# A nanobody against a MarR family regulator

The starting design was a nanobody set against a loop and neighbouring helices of a MarR family transcriptional regulator from Bacillaceae, possibly one domain of the full protein. All structures and binding effects described here were predicted by computer, not measured in a laboratory.

Target sequence: MPITTRRIYEDPSKDDGLRILVDGIWPRGVSKGKAQLDEWLKSVAPSKELRQWFNHENDKFEEFERLYTKELENDQKKQEGFQTLKEYAQDQKVTILFGSKETTYNHANVLARLLKENR

Starting nanobody: QVQLVESGGGLVQAGGSLTLSCVASGRTDRIRLRGWFRQAPGKEREFVAAISGIRSRTNYADSVKGRFTISRDDAKNTVYLQMNSLKPEETAVYYCAAADFTFDDEAESFYDYWGQGTQVTVSS

In silico complex, binder last:
Amino acid sequence: MPITTRRIYEDPSKDDGLRILVDGIWPRGVSKGKAQLDEWLKSVAPSKELRQWFNHENDKFEEFERLYTKELENDQKKQEGFQTLKEYAQDQKVTILFGSKETTYNHANVLARLLKENR
Amino acid sequence: QVQLVESGGGLVQAGGSLTLSCVASGRTDRIRLRGWFRQAPGKEREFVAAISGIRSRTNYADSVKGRFTISRDDAKNTVYLQMNSLKPEETAVYYCAAADFTFDDEAESFYDYWGQGTQVTVSS
Repeated sequence: MPITTRRIYEDPSKDDGLRILVDGIWPRGVSKGKAQLDEWLKSVAPSKELRQWFNHENDKFEEFERLYTKELENDQKKQEGFQTLKEYAQDQKVTILFGSKETTYNHANVLARLLKENR
Repeated sequence: QVQLVESGGGLVQAGGSLTLSCVASGRTDRIRLRGWFRQAPGKEREFVAAISGIRSRTNYADSVKGRFTISRDDAKNTVYLQMNSLKPEETAVYYCAAADFTFDDEAESFYDYWGQGTQVTVSS
């Protein structure tokens, strides 16, 4: 099934399928009613340490991908969260939501790529 | 806009079993998560179990795993908590709760709707 990413600040679409937020902290300025979330999968987010190290520096993205992939493989809660996404994507369209203004070099796109590769 | 009503509480002997029910009414079409919490005398309210509307995924507090089972009947808008091998320390008021989205921690702060509670008393 299709896997897409969108900023949570964009208007929800009926074509989004399951709307799943993957940030570790609730995005500023987003009300629960307007988000129309199906799930906040908080456990799959990058660790605080990795997020702080990356600090939105796009030239670090290749190393961020590698480190984040290791977190997903080695952390029990992140493994469970990633498996949850895989199971959803087998049955339905999934839209992975994130808060960052950077729409390319972010953790949501890492998750989307990994889900497409590990079908 | 959502009303939750618990039933099935009562007095039971240690080692016994009890089934709680929670009926939802009102605007139930947007509910994504149903759960149970409990509050023993002098303690903070704690998570017991939850069931997601997405693939009926379940989550349990460690203290009840293997003894409690949460289930749902969508036709009746009802969630059940089957409690087996009950212990005296599980005496508490049990509350059902519901949320407009699923989340993967045990925090009560994102549950939007709450029932008034039903008393469960486990005698030794």

Residues are numbered sequentially along each chain, not by an antibody scheme.

CDR3 lay along the target loop, with Thr102 forming backbone-to-backbone hydrogen bonds to target Asp38 and Trp40. The binder's Phe101 and Phe110 rested against target Trp26, Lys32 and Trp40. From CDR1, Arg32 made a salt bridge with target Asp38, while CDR2 reached the target helix bearing Glu87, Tyr88 and Asp91. Each step made one mutation in the best design so far, called the parent.

## The CDR2 arginines and the middle of CDR3

Step 1 changed Arg55 to Tyr in CDR2, and computed binding went down. The arginine had formed a salt bridge with target Asp91 and a hydrogen bond to the backbone of Glu87. Tyrosine still lay against target Tyr88 and hydrogen-bonded to Asp91 and Gln92, but a neutral ring probably suited this acidic stretch less well. Arg55 stayed.

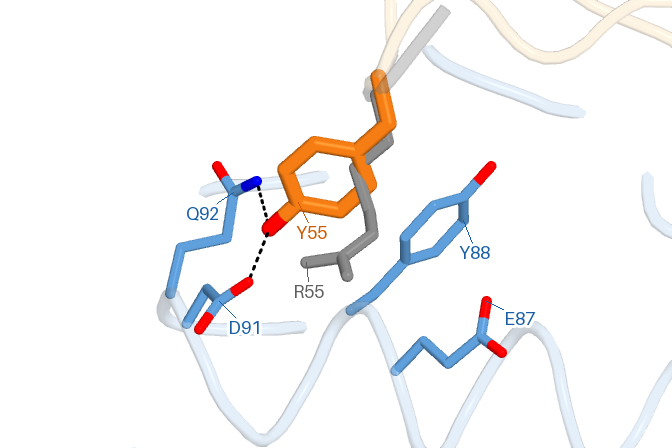
Arg55 to Tyr, with the old side chain gray, the new one orange, and target Glu87, Tyr88, Asp91 and Gln92 blue. Throughout, dashed lines are the polar contacts of just the one model drawn; the text counts only contacts that most of the models share.

Step 2, Asp104 to Gln in CDR3, was expected to enhance affinity, and this design became the parent. Both side chains touched target Leu41 and hydrogen-bonded to Ser43 and to the backbone of Lys42 and Ser43. The mutation removed a charge and added length, but the contacts did not explain the gain.

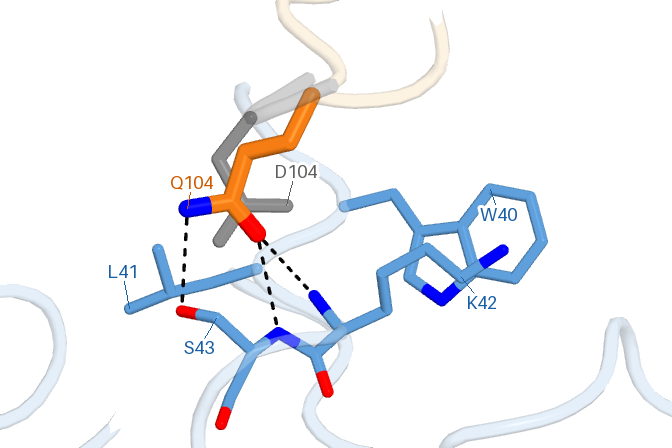
Asp104 to Gln beside target Trp40, Leu41, Lys42 and Ser43.

In step 3, Arg57 to Val in CDR2 was predicted to destabilize the complex and was dropped. Arginine had paired with target Glu39, leaned on Thr84 and hydrogen-bonded to Tyr88. Valine, presumably too short to span loop and helix, made no lasting contact, and binder Ile54 also lost touch with target Asp38.

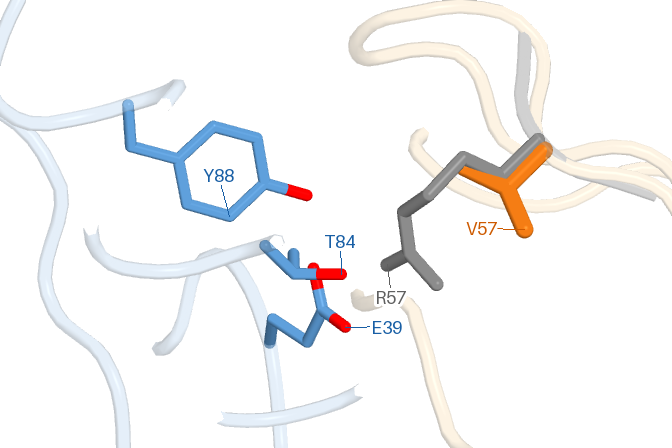
Arg57 to Val with target Glu39, Thr84 and Tyr88.

Step 4 took CDR3's Phe103 to Trp. Computed binding fell sharply, so the parent stood. The phenylalanine had only grazed target Trp40, yet with tryptophan the nanobody could not be placed reliably. The larger ring may have fitted poorly, though there was no trustworthy structure to confirm this.

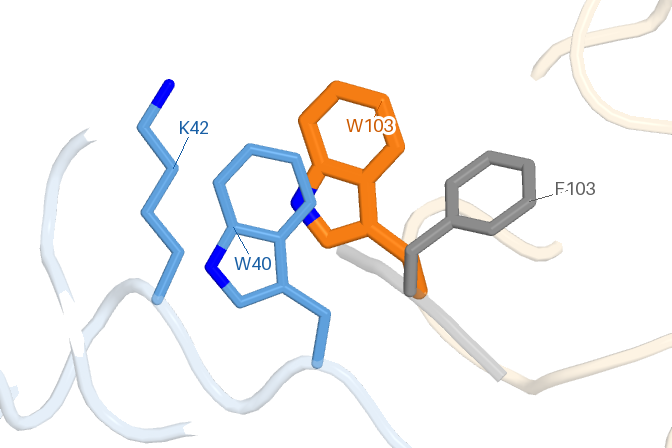
Phe103 to Trp near target Trp40 and Lys42.

## The backbone pairing with the target loop

Step 5, Thr102 to Tyr in CDR3, was expected to hurt binding and was not kept. Tyrosine preserved the backbone hydrogen bonds and the contact with target Glu39. Elsewhere, binder Arg32 gained packing against target Asp38, but binder Ile54 came away from target Leu18 and Asp38, and binder Gln104 from target Leu41. The bulky ring seemed to disturb the surrounding fit.

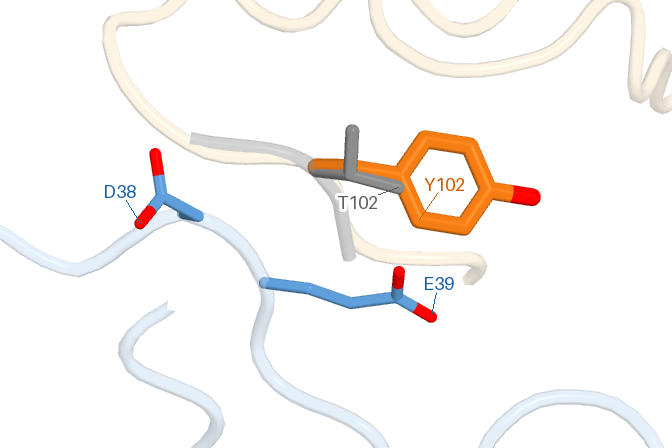
Thr102 to Tyr beside target Asp38 and Glu39.

Step 6, Thr102 to Val, was expected to help binding and gave the next parent. Valine has nearly the shape of threonine, with a methyl in place of the hydroxyl. It kept the same contacts, although binder Asp105 lost its salt bridge with target Lys42. No new contact accounted for the gain; a compact, branched, nonpolar side chain may have favored the extended backbone while sitting better against the carbon chain of target Glu39.

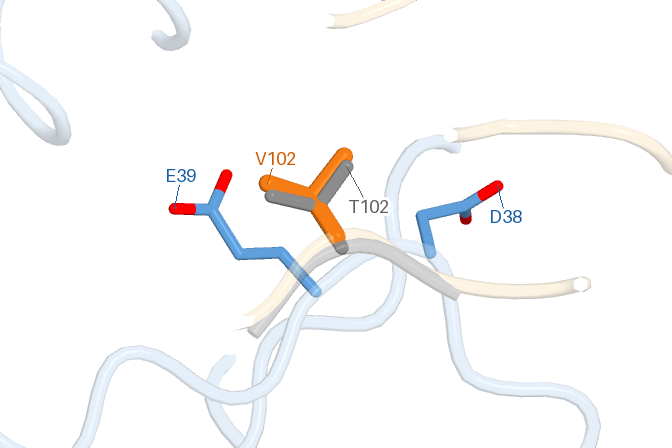
Thr102 to Val beside target Asp38 and Glu39.

With Val102 to Gln in step 7, computed binding went down, and valine remained. Glutamine retained the backbone pairing and even added a hydrogen bond to target Glu39. That bond may not have repaid the cost of ordering a flexible side chain and stripping water from it.

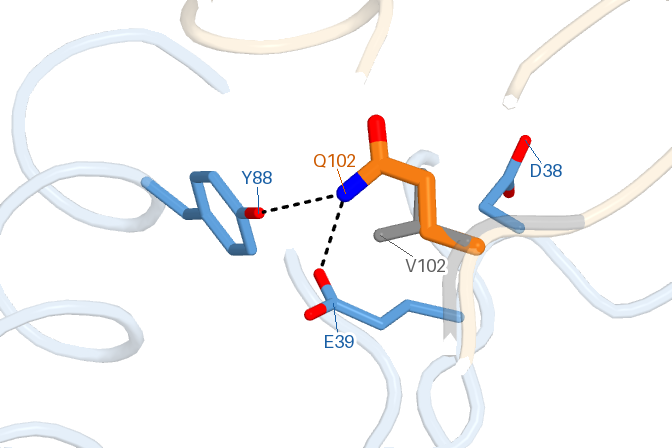
Val102 to Gln with target Asp38, Glu39 and Tyr88.

## The acidic helix and the CDR3 edge

Step 8 tried Arg55 to Tyr in the parent carrying Val102 and Gln104, where it was expected to reduce affinity. Here the arginine had formed salt bridges with both target Glu87 and Asp91, whereas tyrosine offered packing and a hydrogen bond to Asp91. Binder Arg57 switched partners from target Glu39 to Glu87. The result again suggested that this helix preferred a positive charge, and Arg55 was retained.

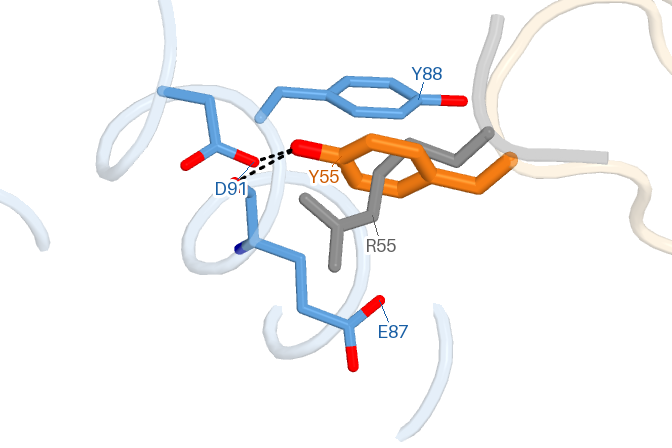
Arg55 to Tyr facing target Glu87, Tyr88 and Asp91.

Step 9 returned Gln104 to Asp, which was predicted to stabilize the complex and was carried forward. By now the glutamine only brushed target Lys42 and Ser43, and aspartate made no persistent contact, although binder Arg32 gained packing against target Asp38. The contacts gave no clear reason for this reversal of step 2. The preference at binder position 104 may have depended on the residue at 102.

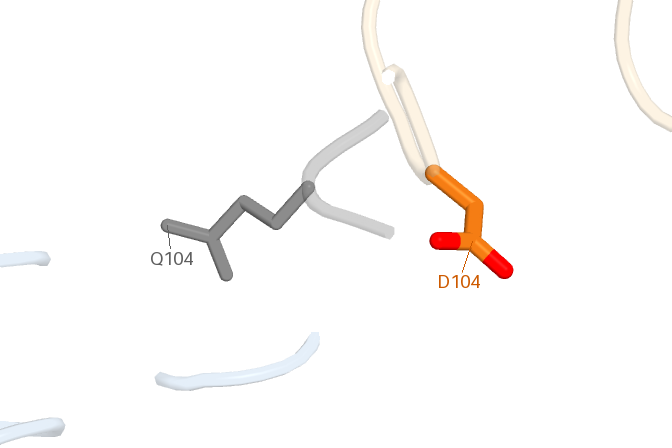
Gln104 to Asp, with the old binder laid onto the new pose and no target residue near enough to draw.

## Around the target's Lys32, Asp38 and Trp40

In step 10, Phe110 to Met in CDR3 lowered computed binding and was set aside. Methionine kept the backbone hydrogen bond to target Lys32 but settled against Trp40 instead of that lysine. Binder Arg32, Phe101 and Phe103 each lost some packing, suggesting that the ring had helped seat other parts of the interface.

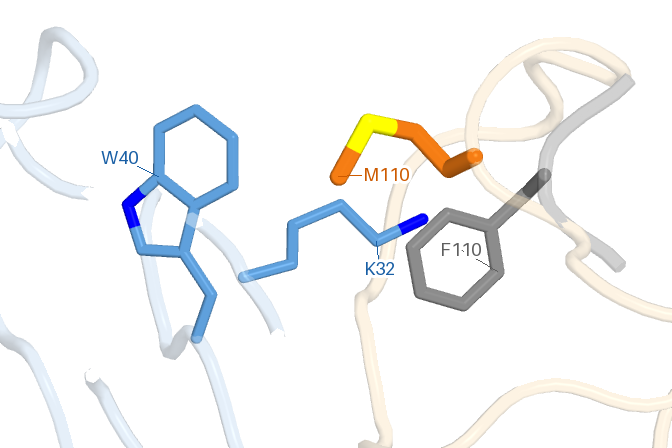
Phe110 to Met with target Lys32 and Trp40.

Step 11, Phe103 to Met, was expected to reduce affinity greatly, leaving the parent in place. In this parent the ring lay against target Trp40 and Lys42, while methionine reached only Trp40. Binder Phe101 also lost its packing with target Glu39, and binder Phe110 with target Lys32. These losses did not readily explain so large a drop.

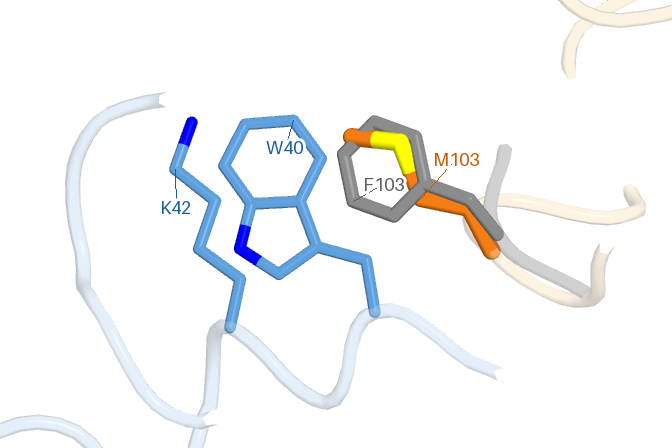
Phe103 to Met near target Trp40 and Lys42.

Step 12 changed the binder's Arg32 to Lys in CDR1 and was predicted to destabilize the complex. Lysine kept the salt bridge with target Asp38 but not the packing, and binder Phe101 and Phe103 lost contacts too. New polar links from binder Asp104 and Asp105 to target Ser43 and Lys42 apparently did not compensate. Arginine stayed; its broad, flat tip probably supplied fit as well as charge.

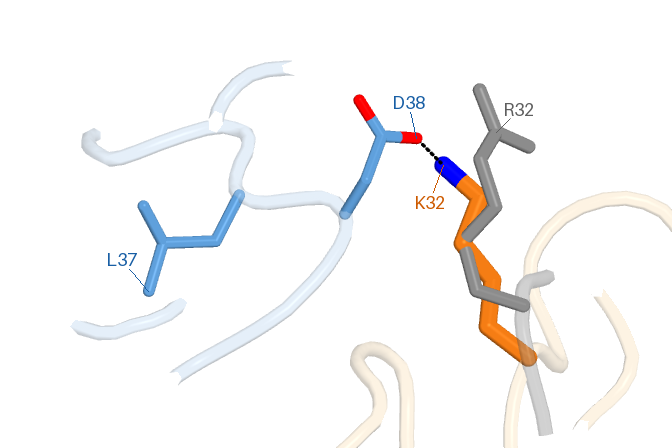
Binder Arg32 to Lys beside target Leu37 and Asp38.

After Phe103 to Gly in step 13, computed binding was essentially unchanged, and the parent was kept. Packing against target Trp40 and Lys42 dwindled to a faint touch on Trp40, and binder Phe110 no longer rested on target Lys32. The ring's contacts therefore looked dispensable. Tryptophan and methionine had perhaps introduced a poor fit that glycine, lacking a side chain, avoided.

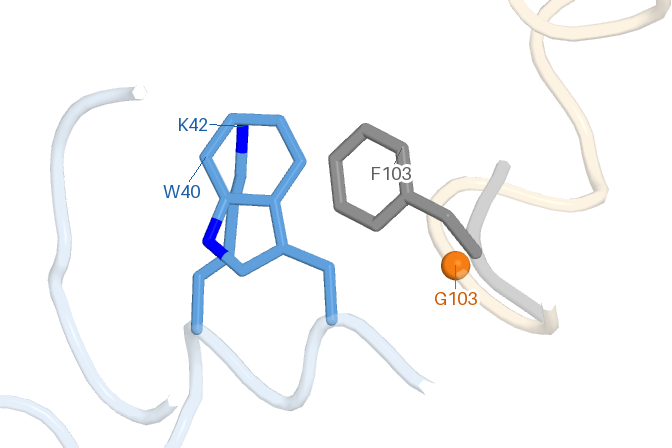
Phe103 to Gly near target Trp40 and Lys42.

Step 14, Asp112 to Ser in CDR3, was expected neither to help nor to hurt appreciably and was not adopted. The salt bridge with target Lys32 disappeared, along with binder Phe110's hydrogen bond and packing there. Charged groups on a surface are often well satisfied by water, which might explain why the loss mattered so little.

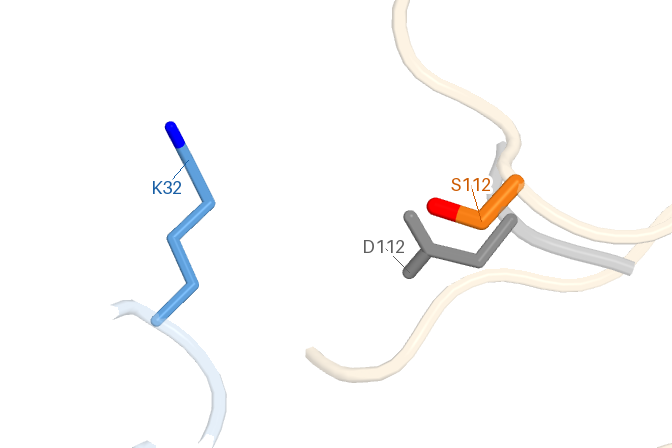
Asp112 to Ser with target Lys32.

## Around the target's Glu39 and Leu18

Step 15 changed Val102 to Tyr, and computed binding went down steeply. The backbone pairing survived, the ring reached target Leu41, and binder Arg55 and Asp104 gained contacts. However, binder Ile54 lost target Leu18 and Asp38, as in step 5, and binder Arg32 lost its packing with target Asp38. Bulk here again appeared to unseat CDR2, and Val102 was kept.

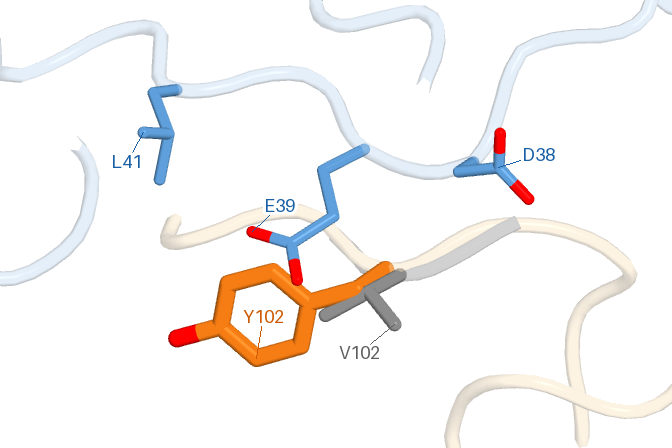
Val102 to Tyr with target Asp38, Glu39 and Leu41.

In step 16, Ile54 to Trp in CDR2 was predicted to destabilize the complex severely, and isoleucine stayed. Both residues sat against target Leu18, Asp38 and Tyr88, so the contacts alone gave no explanation. The space between these residues was plausibly too tight for an indole ring.

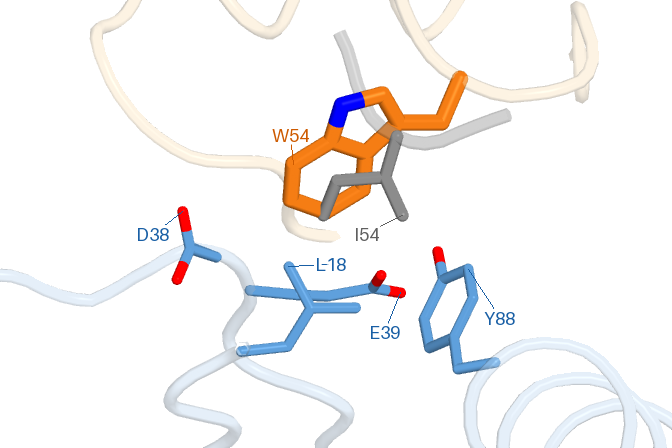
Ile54 to Trp among target Leu18, Asp38, Glu39 and Tyr88.

## The whole interface

The best design was the parent established in step 9: QVQLVESGGGLVQAGGSLTLSCVASGRTDRIRLRGWFRQAPGKEREFVAAISGIRSRTNYADSVKGRFTISRDDAKNTVYLQMNSLKPEETAVYYCAAADFVFDDEAESFYDYWGQGTQVTVSS

Because position 104 had returned to aspartate, it differed from the start only by Thr102 to Val. Its computed binding was nevertheless far better, and its interface was modelled with confidence.

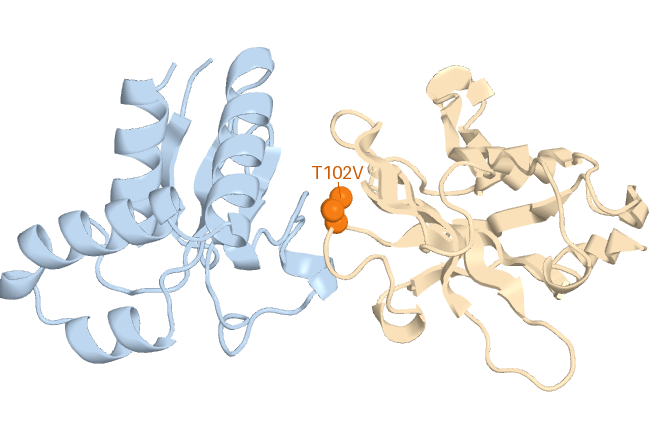
The final complex, with the target pale blue, the binder pale orange and the side chain changed by Thr102 to Val shown as orange spheres.

The predictions favored a binder that paired its CDR3 backbone with target Asp38 and Trp40 through a compact, nonpolar valine at 102. Around it they favored isoleucine over tryptophan at 54, phenylalanine over methionine at 110, and arginines at 32 and 55 facing target Asp38 and Asp91. Arginine also outperformed valine at 57, although it had no steady contact in the final model. Binder Phe101 packed broadly across the target loop but was never mutated.

Binder position 104 showed no fixed preference, while 112 tolerated serine and 103 tolerated glycine. The predictions argued against tyrosine or glutamine at 102, tryptophan or methionine at 103, lysine at 32, and trading the CDR2 arginines for the neutral residues tried. Overall, they favored positive charge toward the target's acidic residues and modest side chains at 54 and 102, where extra bulk was costly.